The target is a DUF1871 domain-containing protein from Paenibacillaceae.

Target sequence: MNRELFTLVKKIINEWDPSGLLAIHCPEDEYHSEINEIIIYLESQENLKDDELGNYIYKIFKEYLEEQFNETREKSIEISQRIIKEINDETYYR

Starting antibody Fv, numbered sequentially along each chain: VH: EVQLVQSGAEVKKPGASVKVSCEASGYNFIYYALNWVRQATGQGPEWMGWMNLKSGRTGYAQKFQGRVTLTGDTSISTAYMELSSLRSEDTAVYYCARGIRIILSDGPQGLGLWGRGTLVTVSS VL: DIVMTQSPSILSASVGDRVTITCRASQTVLDRIAWYQQKPAEAPKLLIYKYNILRSGVPSRFSGSGSGTEFTLTISSLQPDDFGIYYCQQSLDLPWNFGQGTKVEIK

The predicted pose of the binder on its target:
């Protein structure tokens, strides 16, 4: 189960609020589908680079939100860098 | 191209030290743990230790504790393994190896990326 | 230390055979088992991780099963490229050690 990863990604995505939906009182799980796609991608990729995750985030949000998604590819890359940094700050080495 | 490039073969005398380098390319160096594994001729692989390249934390197999030191230089995406007080039994191919993906909450996983190995020969 | 013991040490088989290799841990390792194939003069190649997840690009004739302390690698129909030495590795507790190996050779 990847609950910790989901919680971490959800926190970052909801703070970003790329379509402003949470700011206008949409439910906290508004981005649940996009977050799940991000997690599936993270769990499937062997040689992760920041720009690859960022490009994927841009693609997924563009697909799900269409006209409601007005953030840049560059911003999506910034979000990806934060996600990877926070994952790396968690230590699971015994 | 995604790869780990190791320094060349070494010949050492008993009592000396050896330092093997491992340069990463094609992925974000600090997002993965790097492991060191050795293999003597005709034997199975022997795990030596790992390093968290962001924090500098390490874990070592007890057999090598006190003789092995793992270090890294993130500015050049390079890790090092130093083994001291060498004996003939330390003659082996030394590999650096990276996990198949970044560390997630479900723990470490298999070693998906390997260097070609560095032969270290210890003889008098 | 968790001790990883493989059986058999040597397995003679023919092309087309179903091959099963066993890895036993001295204590539970949960799902933290990886399987590797090694050809002469090469580094080990990861086949399976997290006990049963097939690495992308590895033929589907390879599969992993087991739980707790006993795990198996199965090759459903052995091919010429599958001869070599196979190793299991646990990664639950340090040291993340390997089994001693199983050589799969031509009968």
């Amino acid at each position: 189960m990847n609950r910790e990863l989901f919680t971490l990604v959800k926190k970052i995505i909801n703070e970003w609020d790329p379509s402003g939906l949470l700011a206008i009182h949409c439910p906290e799980d508004e981005y649940h589908s996009e977050i799940n796609e991000i997690i599936i991608y993270l769990e499937s990729q062997e040689n992760l680079k920041d720009d690859e995750l960022g490009n994927y985030i841009y693609k997924i949000f563009k697909e799900y939100l269409e006209e409601q998604f007005n953030e840049t590819r560059e911003k999506s890359i910034e979000i990806s860098q934060r996600i990877i940094k926070e994952i790396n700050d968690e230590t699971y080495y015994r | 191209e995604v790869q780990l490039v190791q320094s060349g073969a070494e010949v050492k005398k008993p009592g000396a030290s050896v330092k093997v380098s491992c340069e990463a390319s094609g992925y974000n160096f600090i997002y993965y743990a790097l492991n060191w594994v050795r293999q003597a001729t005709g034997q199975g692989p022997e795990w030596m230790g790992w390093m968290n390249l962001k924090s500098g934390r390490t874990g070592y197999a007890q057999k090598f504790q006190g003789r092995v030191t793992l270090t890294g230089d993130t500015s050049i995406s390079t890790a090092y393994m130093e083994l001291s007080s060498l004996r003939s039994e330390d003659t082996a191919v030394y590999y650096c190896a990276r996990g198949i993906r970044i560390i997630l909450s479900d723990g470490p996983q298999g070693l998906g990326l390997w260097g070609r190995g560095t032969l270290v020969t210890v003889s008098s | 230390d968790i001790v990883m013991t493989q059986s058999p040490s040597i397995l003679s088989a023919s092309v087309g055979d179903r091959v099963t290799i066993t890895c036993r841990a001295s204590q539970t390792v949960l799902d933290r088992i990886a399987w590797y194939q090694q050809k002469p003069a090469e580094a080990p190649k990861l086949l399976i991780y997290k006990y049963n997840i097939l690495r992308s690009g590895v033929p589907s004739r390879f599969s992993g099963s087991g739980s707790g302390t006993e795990f198996t690698l199965t090759i459903s129909s052995l091919q010429p490229d599958d001869f070599g030495i196979y190793y299991c590795q646990q990664s639950l507790d340090l040291p993340w050690n390997f089994g001693q190996g199983t050589k799969v050779e031509i009968k």

Every structure and outcome here comes from computation, and none is a laboratory measurement.

Q: Are VH Y31W and VH W50Y together predicted to raise affinity?

A: Yes, predicted affinity improves. VH Y31 hydrogen-bonds to target D50 and rests against D50 and I84, while tryptophan gives up that bond and spreads over target L48, K49 and I84. At VH 50, either ring sits against target Y93. The broader ring at VH 31 may suit its largely nonpolar patch, but the edits share the credit. Both carry forward.

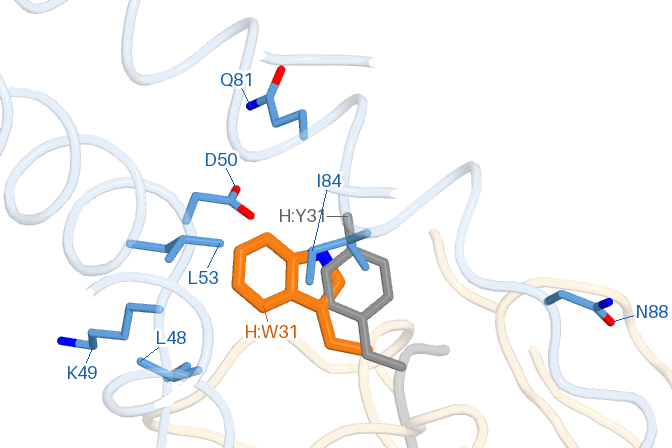
VH Y31W near target L48, K49, D50 and I84, with the old side chain gray, the new one orange and target residues blue. Here and below, any dashes link polar atoms that lie close in one sampled model; only those that persist from model to model count as bonds in the text.

Q: Is the variant with VH Y27A and VH P108K expected to bind worse?

A: Yes, far worse, and it cannot be placed reliably on the target. In the running best, VH Y27 leans on target N47 and VH P108 on target Y92. Alanine removes a ring, and lysine replaces a rigid loop residue with a flexible, charged one. Either could unsettle the fit.

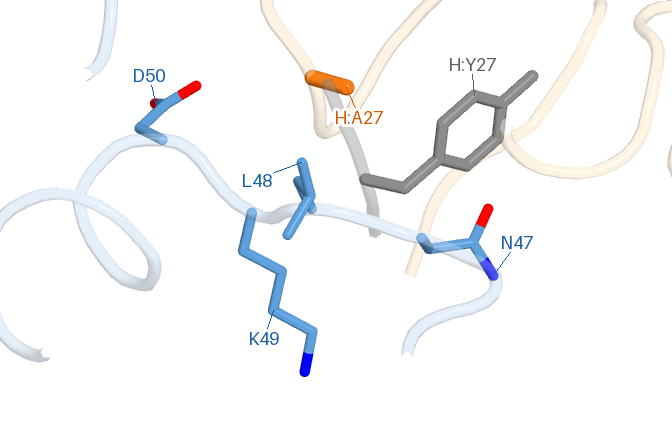
VH Y27A beside target N47, L48, K49 and D50.

Q: Suppose we introduce VH W31D and VH R101N. What happens to binding?

A: Predicted binding drops sharply, with no dependable structure for the complex. VH W31 covers target L48, K49 and I84, an unpromising home for aspartate. VH R101 hydrogen-bonds to the backbone of target E43 and lies along E43 and S44, a job for which asparagine may be too short.

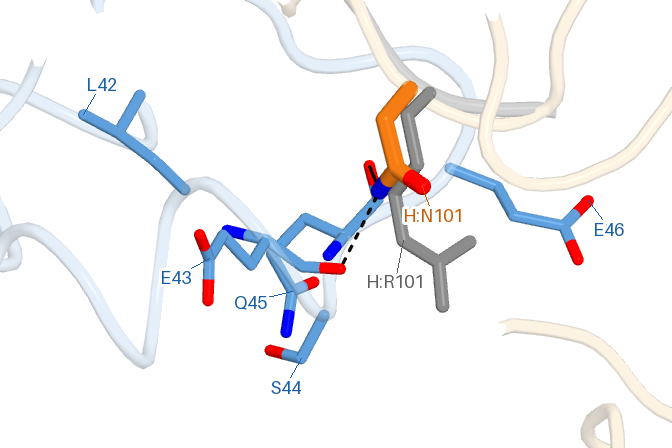
VH R101N near target E43, S44, Q45 and E46.

Q: Where does the variant with VH W31Y and VH S105P stand relative to the running best?

A: Far ahead in predicted binding. The restored VH Y31 keeps contact with target L48 and I84. VH S105 hydrogen-bonds to target N2 and the T91 backbone, whereas proline nestles against target E4 and L5, plausibly adding nonpolar contact while stiffening CDR-H3. VH N52 also gains a hydrogen bond to target N88, though VL D93 loses its salt bridge to target R94. Both edits carry forward into the new running best.

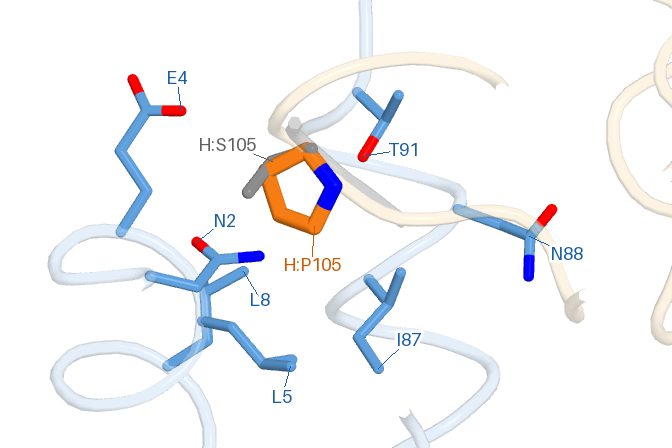
VH S105P among target N2, E4, L5 and T91.

Q: Do VH R57N and VH I100F compromise recognition of the target?

A: Yes, predicted recognition suffers badly, and the binder's placement becomes uncertain. VH R57 reaches the backbone of target T91 with a hydrogen bond and lies against Y92, while VH I100 touches target E46. Asparagine may lack the reach, or phenylalanine may crowd its site.

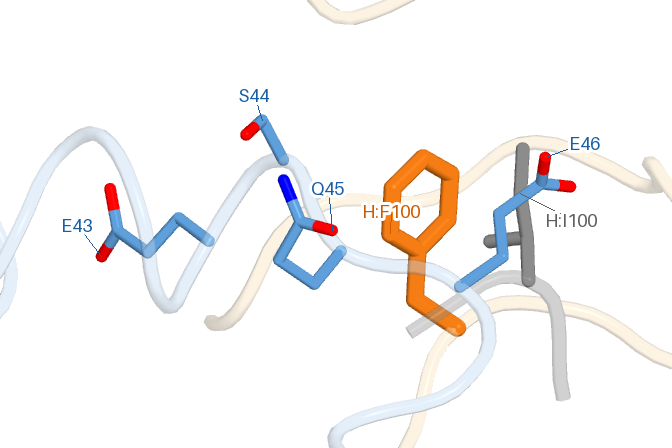
VH I100F near target E43, S44, Q45 and E46.

Q: Do VH D106G and VL R55T bring a gain in affinity?

A: No, modelled affinity falls steeply. VH D106 hydrogen-bonds to target N2, and VL R55 forms a salt bridge with target E46. Their replacements only graze those partners. Glycine does remove a negative charge near target E43, but any relief seems outweighed by the lost polar contacts or a looser loop.

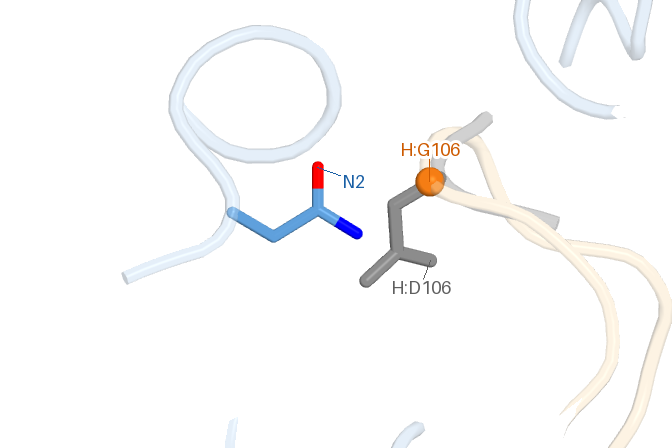
VH D106G beside target N2.

Q: Will the variant with VH Y31F and VL R55Y bind worse?

A: Yes, much worse by prediction. VH F31 still covers target L48 and I84 and also touches D50. VL Y55 hydrogen-bonds to target E46 but cannot supply arginine's positive charge. VH Y32, R98 and R101 also lose hydrogen bonds to the target backbone at E46 or E43, suggesting that similar-looking contacts can hide a disturbed network.

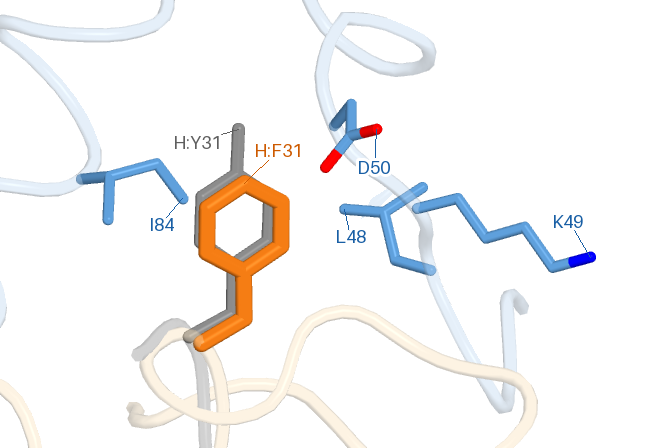
VH Y31F against target L48, D50 and I84.

Q: What happens to binding with VH Y31D and VH I100F?

A: Computed binding decreases greatly. VH D31 keeps no lasting contact where tyrosine meets target L48 and I84. VH F100 reaches target Q45 as well as E46, but the binder shifts, and VH V2 and Y27 leave target N47. Each substitution has now appeared in two losing pairs, though neither has been tested alone.

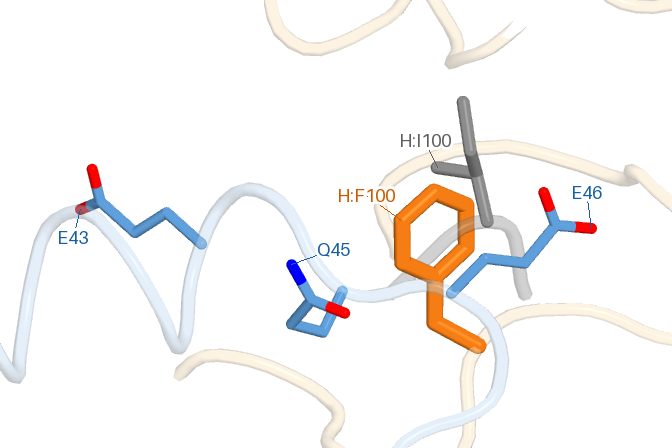
VH I100F beside target E43, Q45 and E46.

Q: How does the variant with VH Y27V and VH P105L compare with the running best?

A: It is predicted to fall far behind. VH V27 loses tyrosine's hold on target N47, and VH L105 merely brushes target N2 and L5. The binder moves, and VH N28 loses its backbone hydrogen bond with target L48. Leucine is nonpolar too, so proline's shape may matter more than greasiness alone.

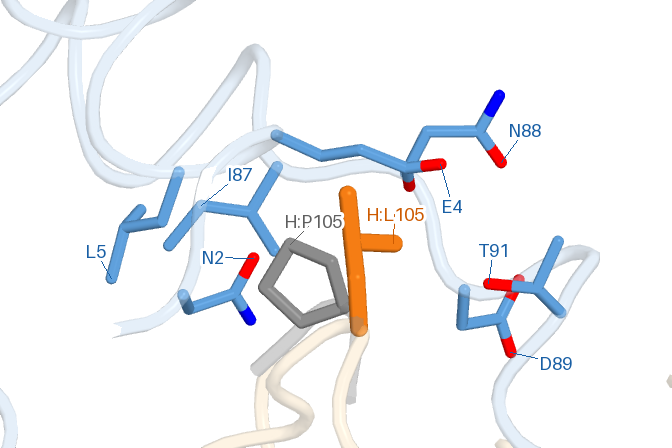
VH P105L near target N2, E4 and L5.

Q: Is recognition harmed by VH Y32W and VH I100T?

A: Yes, severely in the prediction, which settles on no trustworthy arrangement. VH Y32 hydrogen-bonds to the backbone of target E46 and L48, a geometry that bulkier tryptophan, lacking the hydroxyl, is unlikely to copy. Threonine at VH 100 also offers less nonpolar surface to target E46.

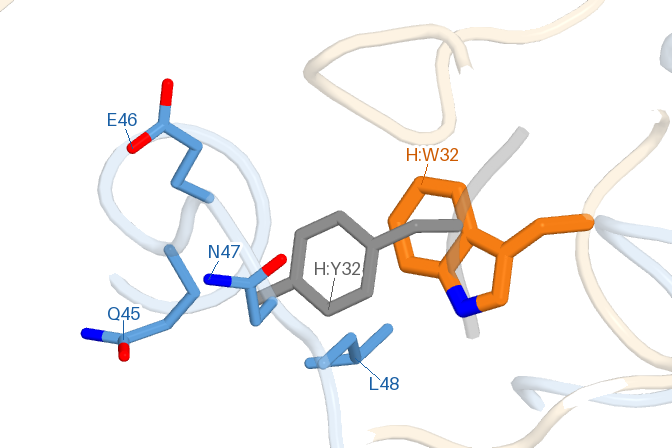
VH Y32W near target E46, N47 and L48.

Q: Is the combination of VH Y27L and VL R55E an affinity gain?

A: No, predicted affinity is much lower, and the binding position is left in doubt. Leucine replaces the flat VH ring that lies against target N47. Glutamate reverses the charge of the VL residue paired with target E46, probably turning attraction into repulsion.

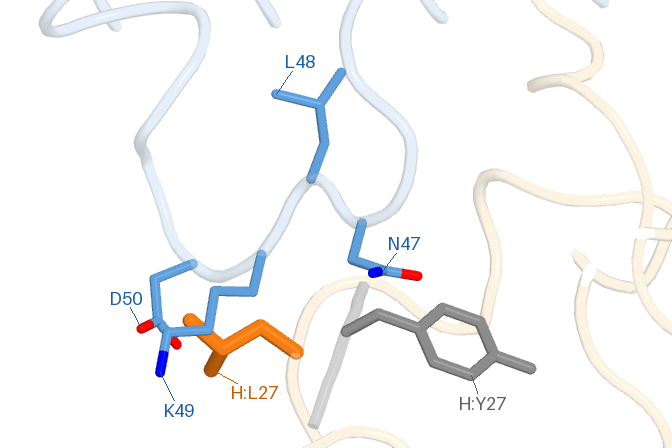
VH Y27L, laid onto the earlier design's pose, near target N47, L48 and K49.

Q: Should we expect weaker binding from VH R98K and VH I102Y?

A: Yes, far weaker predicted binding. VH K98 keeps arginine's hydrogen bonds to target N47 and the E46 backbone. VH I102 touches target L48, whereas tyrosine reaches target L5, L42, E43 and I87. But the binder shifts, separating VH Y50 from target Y93 and VH N52 from target N88. A fuller local fit may come at the expense of the wider interface.

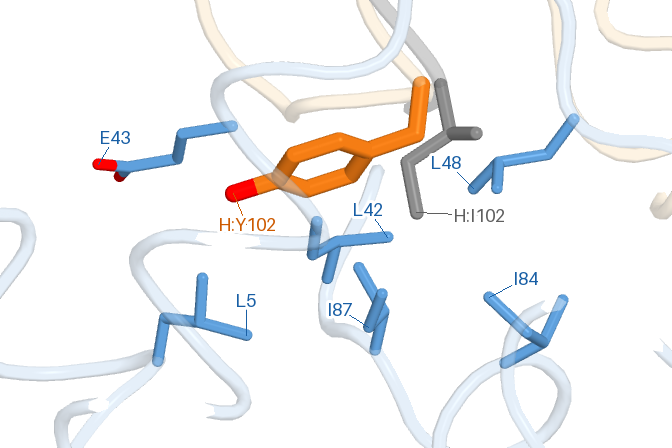
VH I102Y among target L5, L42, E43, L48 and I87.

Q: If we make VH I103L and VL V29I, how does binding respond?

A: It drops a long way in the prediction. VH I103 rests on target T91, while leucine meets target Y93 instead. Neither residue at VL 29 makes a lasting target contact. The contacts do not explain so large a loss from such conservative edits.

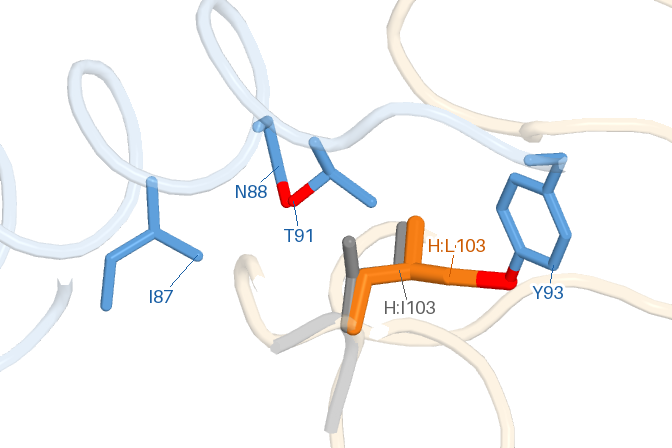
VH I103L near target T91 and Y93.

Q: Where do VH P105F and VH G107R leave the design against the running best?

A: Far behind in expected binding, without a credible bound structure. VH P105 fits against target E4 and L5, and VH G107 just skims target Y93. Both edits add bulk and replace residues with unusual backbone preferences, so CDR-H3 may no longer hold its shape.

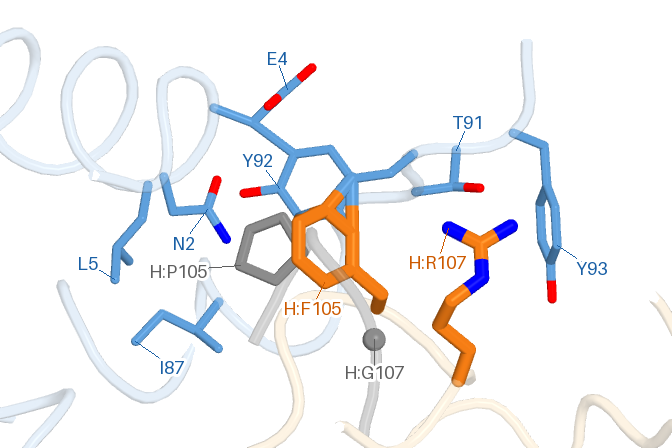
VH P105F and VH G107R near target E4, L5 and Y93.

Q: Does recognition suffer with VH Y32I and VH P108V?

A: Yes, predicted recognition is heavily compromised, and no placement is convincing. Isoleucine's side chain cannot make the hydrogen bonds from VH Y32 to the backbone of target E46 and L48. Valine may also loosen the loop where VH P108 meets target Y93.

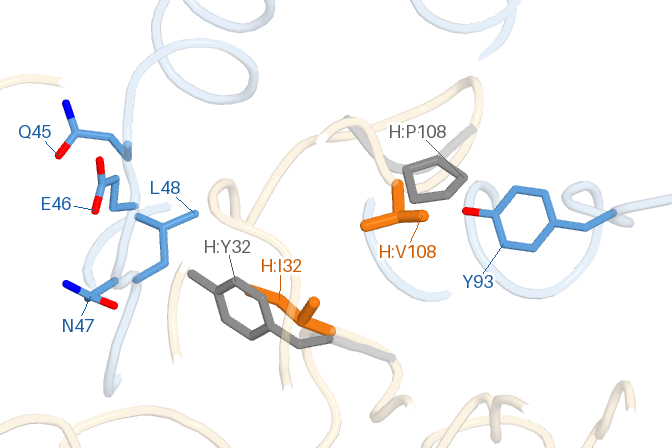
VH Y32I and VH P108V, laid onto the earlier design's pose, near target E46, L48 and Y93.

Q: Would VH G26Y and VL K50F increase affinity?

A: No, computed affinity is greatly reduced. VH G26 only grazes target K49, VL K50 has no stable target contact, and neither new ring finds a partner. VH N28 loses contact with target K49, and VH R101 its hydrogen bond to the target E43 backbone. The cause is unclear and may lie in loop shape.

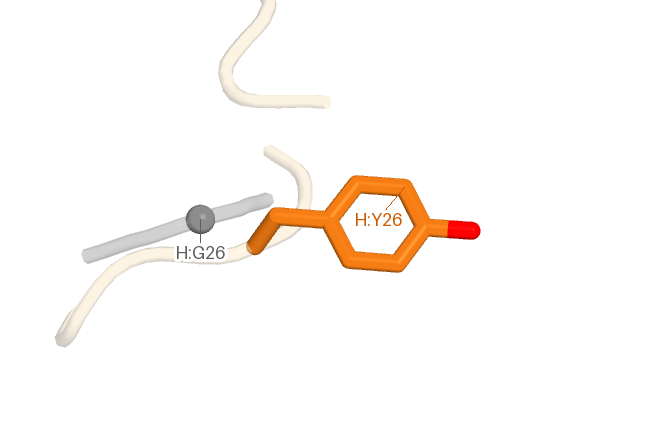
VH G26Y, with no target residue close enough to be drawn.

Q: Is the variant with VH L104N and VH G107R going to bind worse?

A: Yes, it is predicted to bind far worse. VH L104 touches target L5 and makes a backbone hydrogen bond to target Y93. Asparagine leaves L5, bonding backbone to backbone with target I87 and resting on Y93, while VH R107 hardly reaches target E90. VH R101 gains a salt bridge to target E43, but this apparently cannot offset losses that include VH Y50's contact with target Y93.

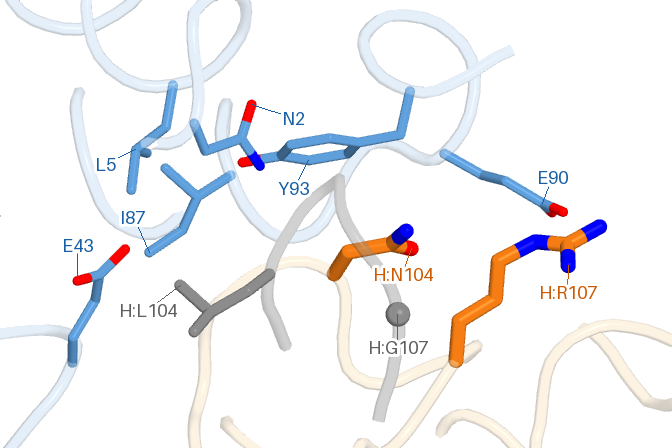
VH L104N and VH G107R near target L5, I87, E90 and Y93.

The best design overall comes from the fourth trial. It differs from the start by VH W50Y and VH S105P, and is predicted to bind far better, with a confidently modelled interface.

Its sequence: VH: EVQLVQSGAEVKKPGASVKVSCEASGYNFIYYALNWVRQATGQGPEWMGYMNLKSGRTGYAQKFQGRVTLTGDTSISTAYMELSSLRSEDTAVYYCARGIRIILPDGPQGLGLWGRGTLVTVSS VL: DIVMTQSPSILSASVGDRVTITCRASQTVLDRIAWYQQKPAEAPKLLIYKYNILRSGVPSRFSGSGSGTEFTLTISSLQPDDFGIYYCQQSLDLPWNFGQGTKVEIK

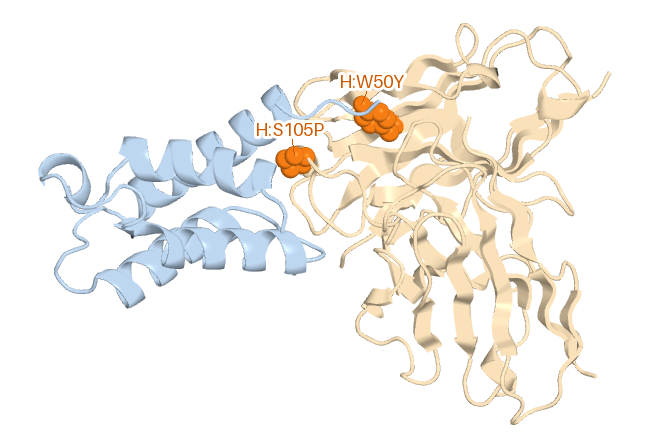
The whole final complex, with the target pale blue, the binder pale orange and side chains that differ from the start as orange spheres.

So what does this target want? Since every trial pairs two edits, preferences at single positions are inferences. Around the target's Q45 to D50 loop, the predictions favor tyrosine at VH 27 against N47, at VH 31 over L48 and I84, and at VH 32 for backbone hydrogen bonds. They favor arginine at VH 98 and VH 101 to bond to the target backbone, and at VL 55 to pair with target E46.

The target's nonpolar surfaces appear to suit isoleucine at VH 100, 102 and 103, with VH L104 and P105 against target L5. Target Y93 gathers the rings of VH Y50, VH P108 and VL W96. Polar support comes from VH N52 at target N88, VH R57 at target T91 and VH D106 at target N2.

The predictions argue against aspartate at VH 31, aliphatic replacements for VH Y27 or Y32, removing the positive charge at VL 55, and adding bulk to CDR-H3 or replacing its prolines and VH G107. They favor keeping the existing network intact over gaining a few local contacts.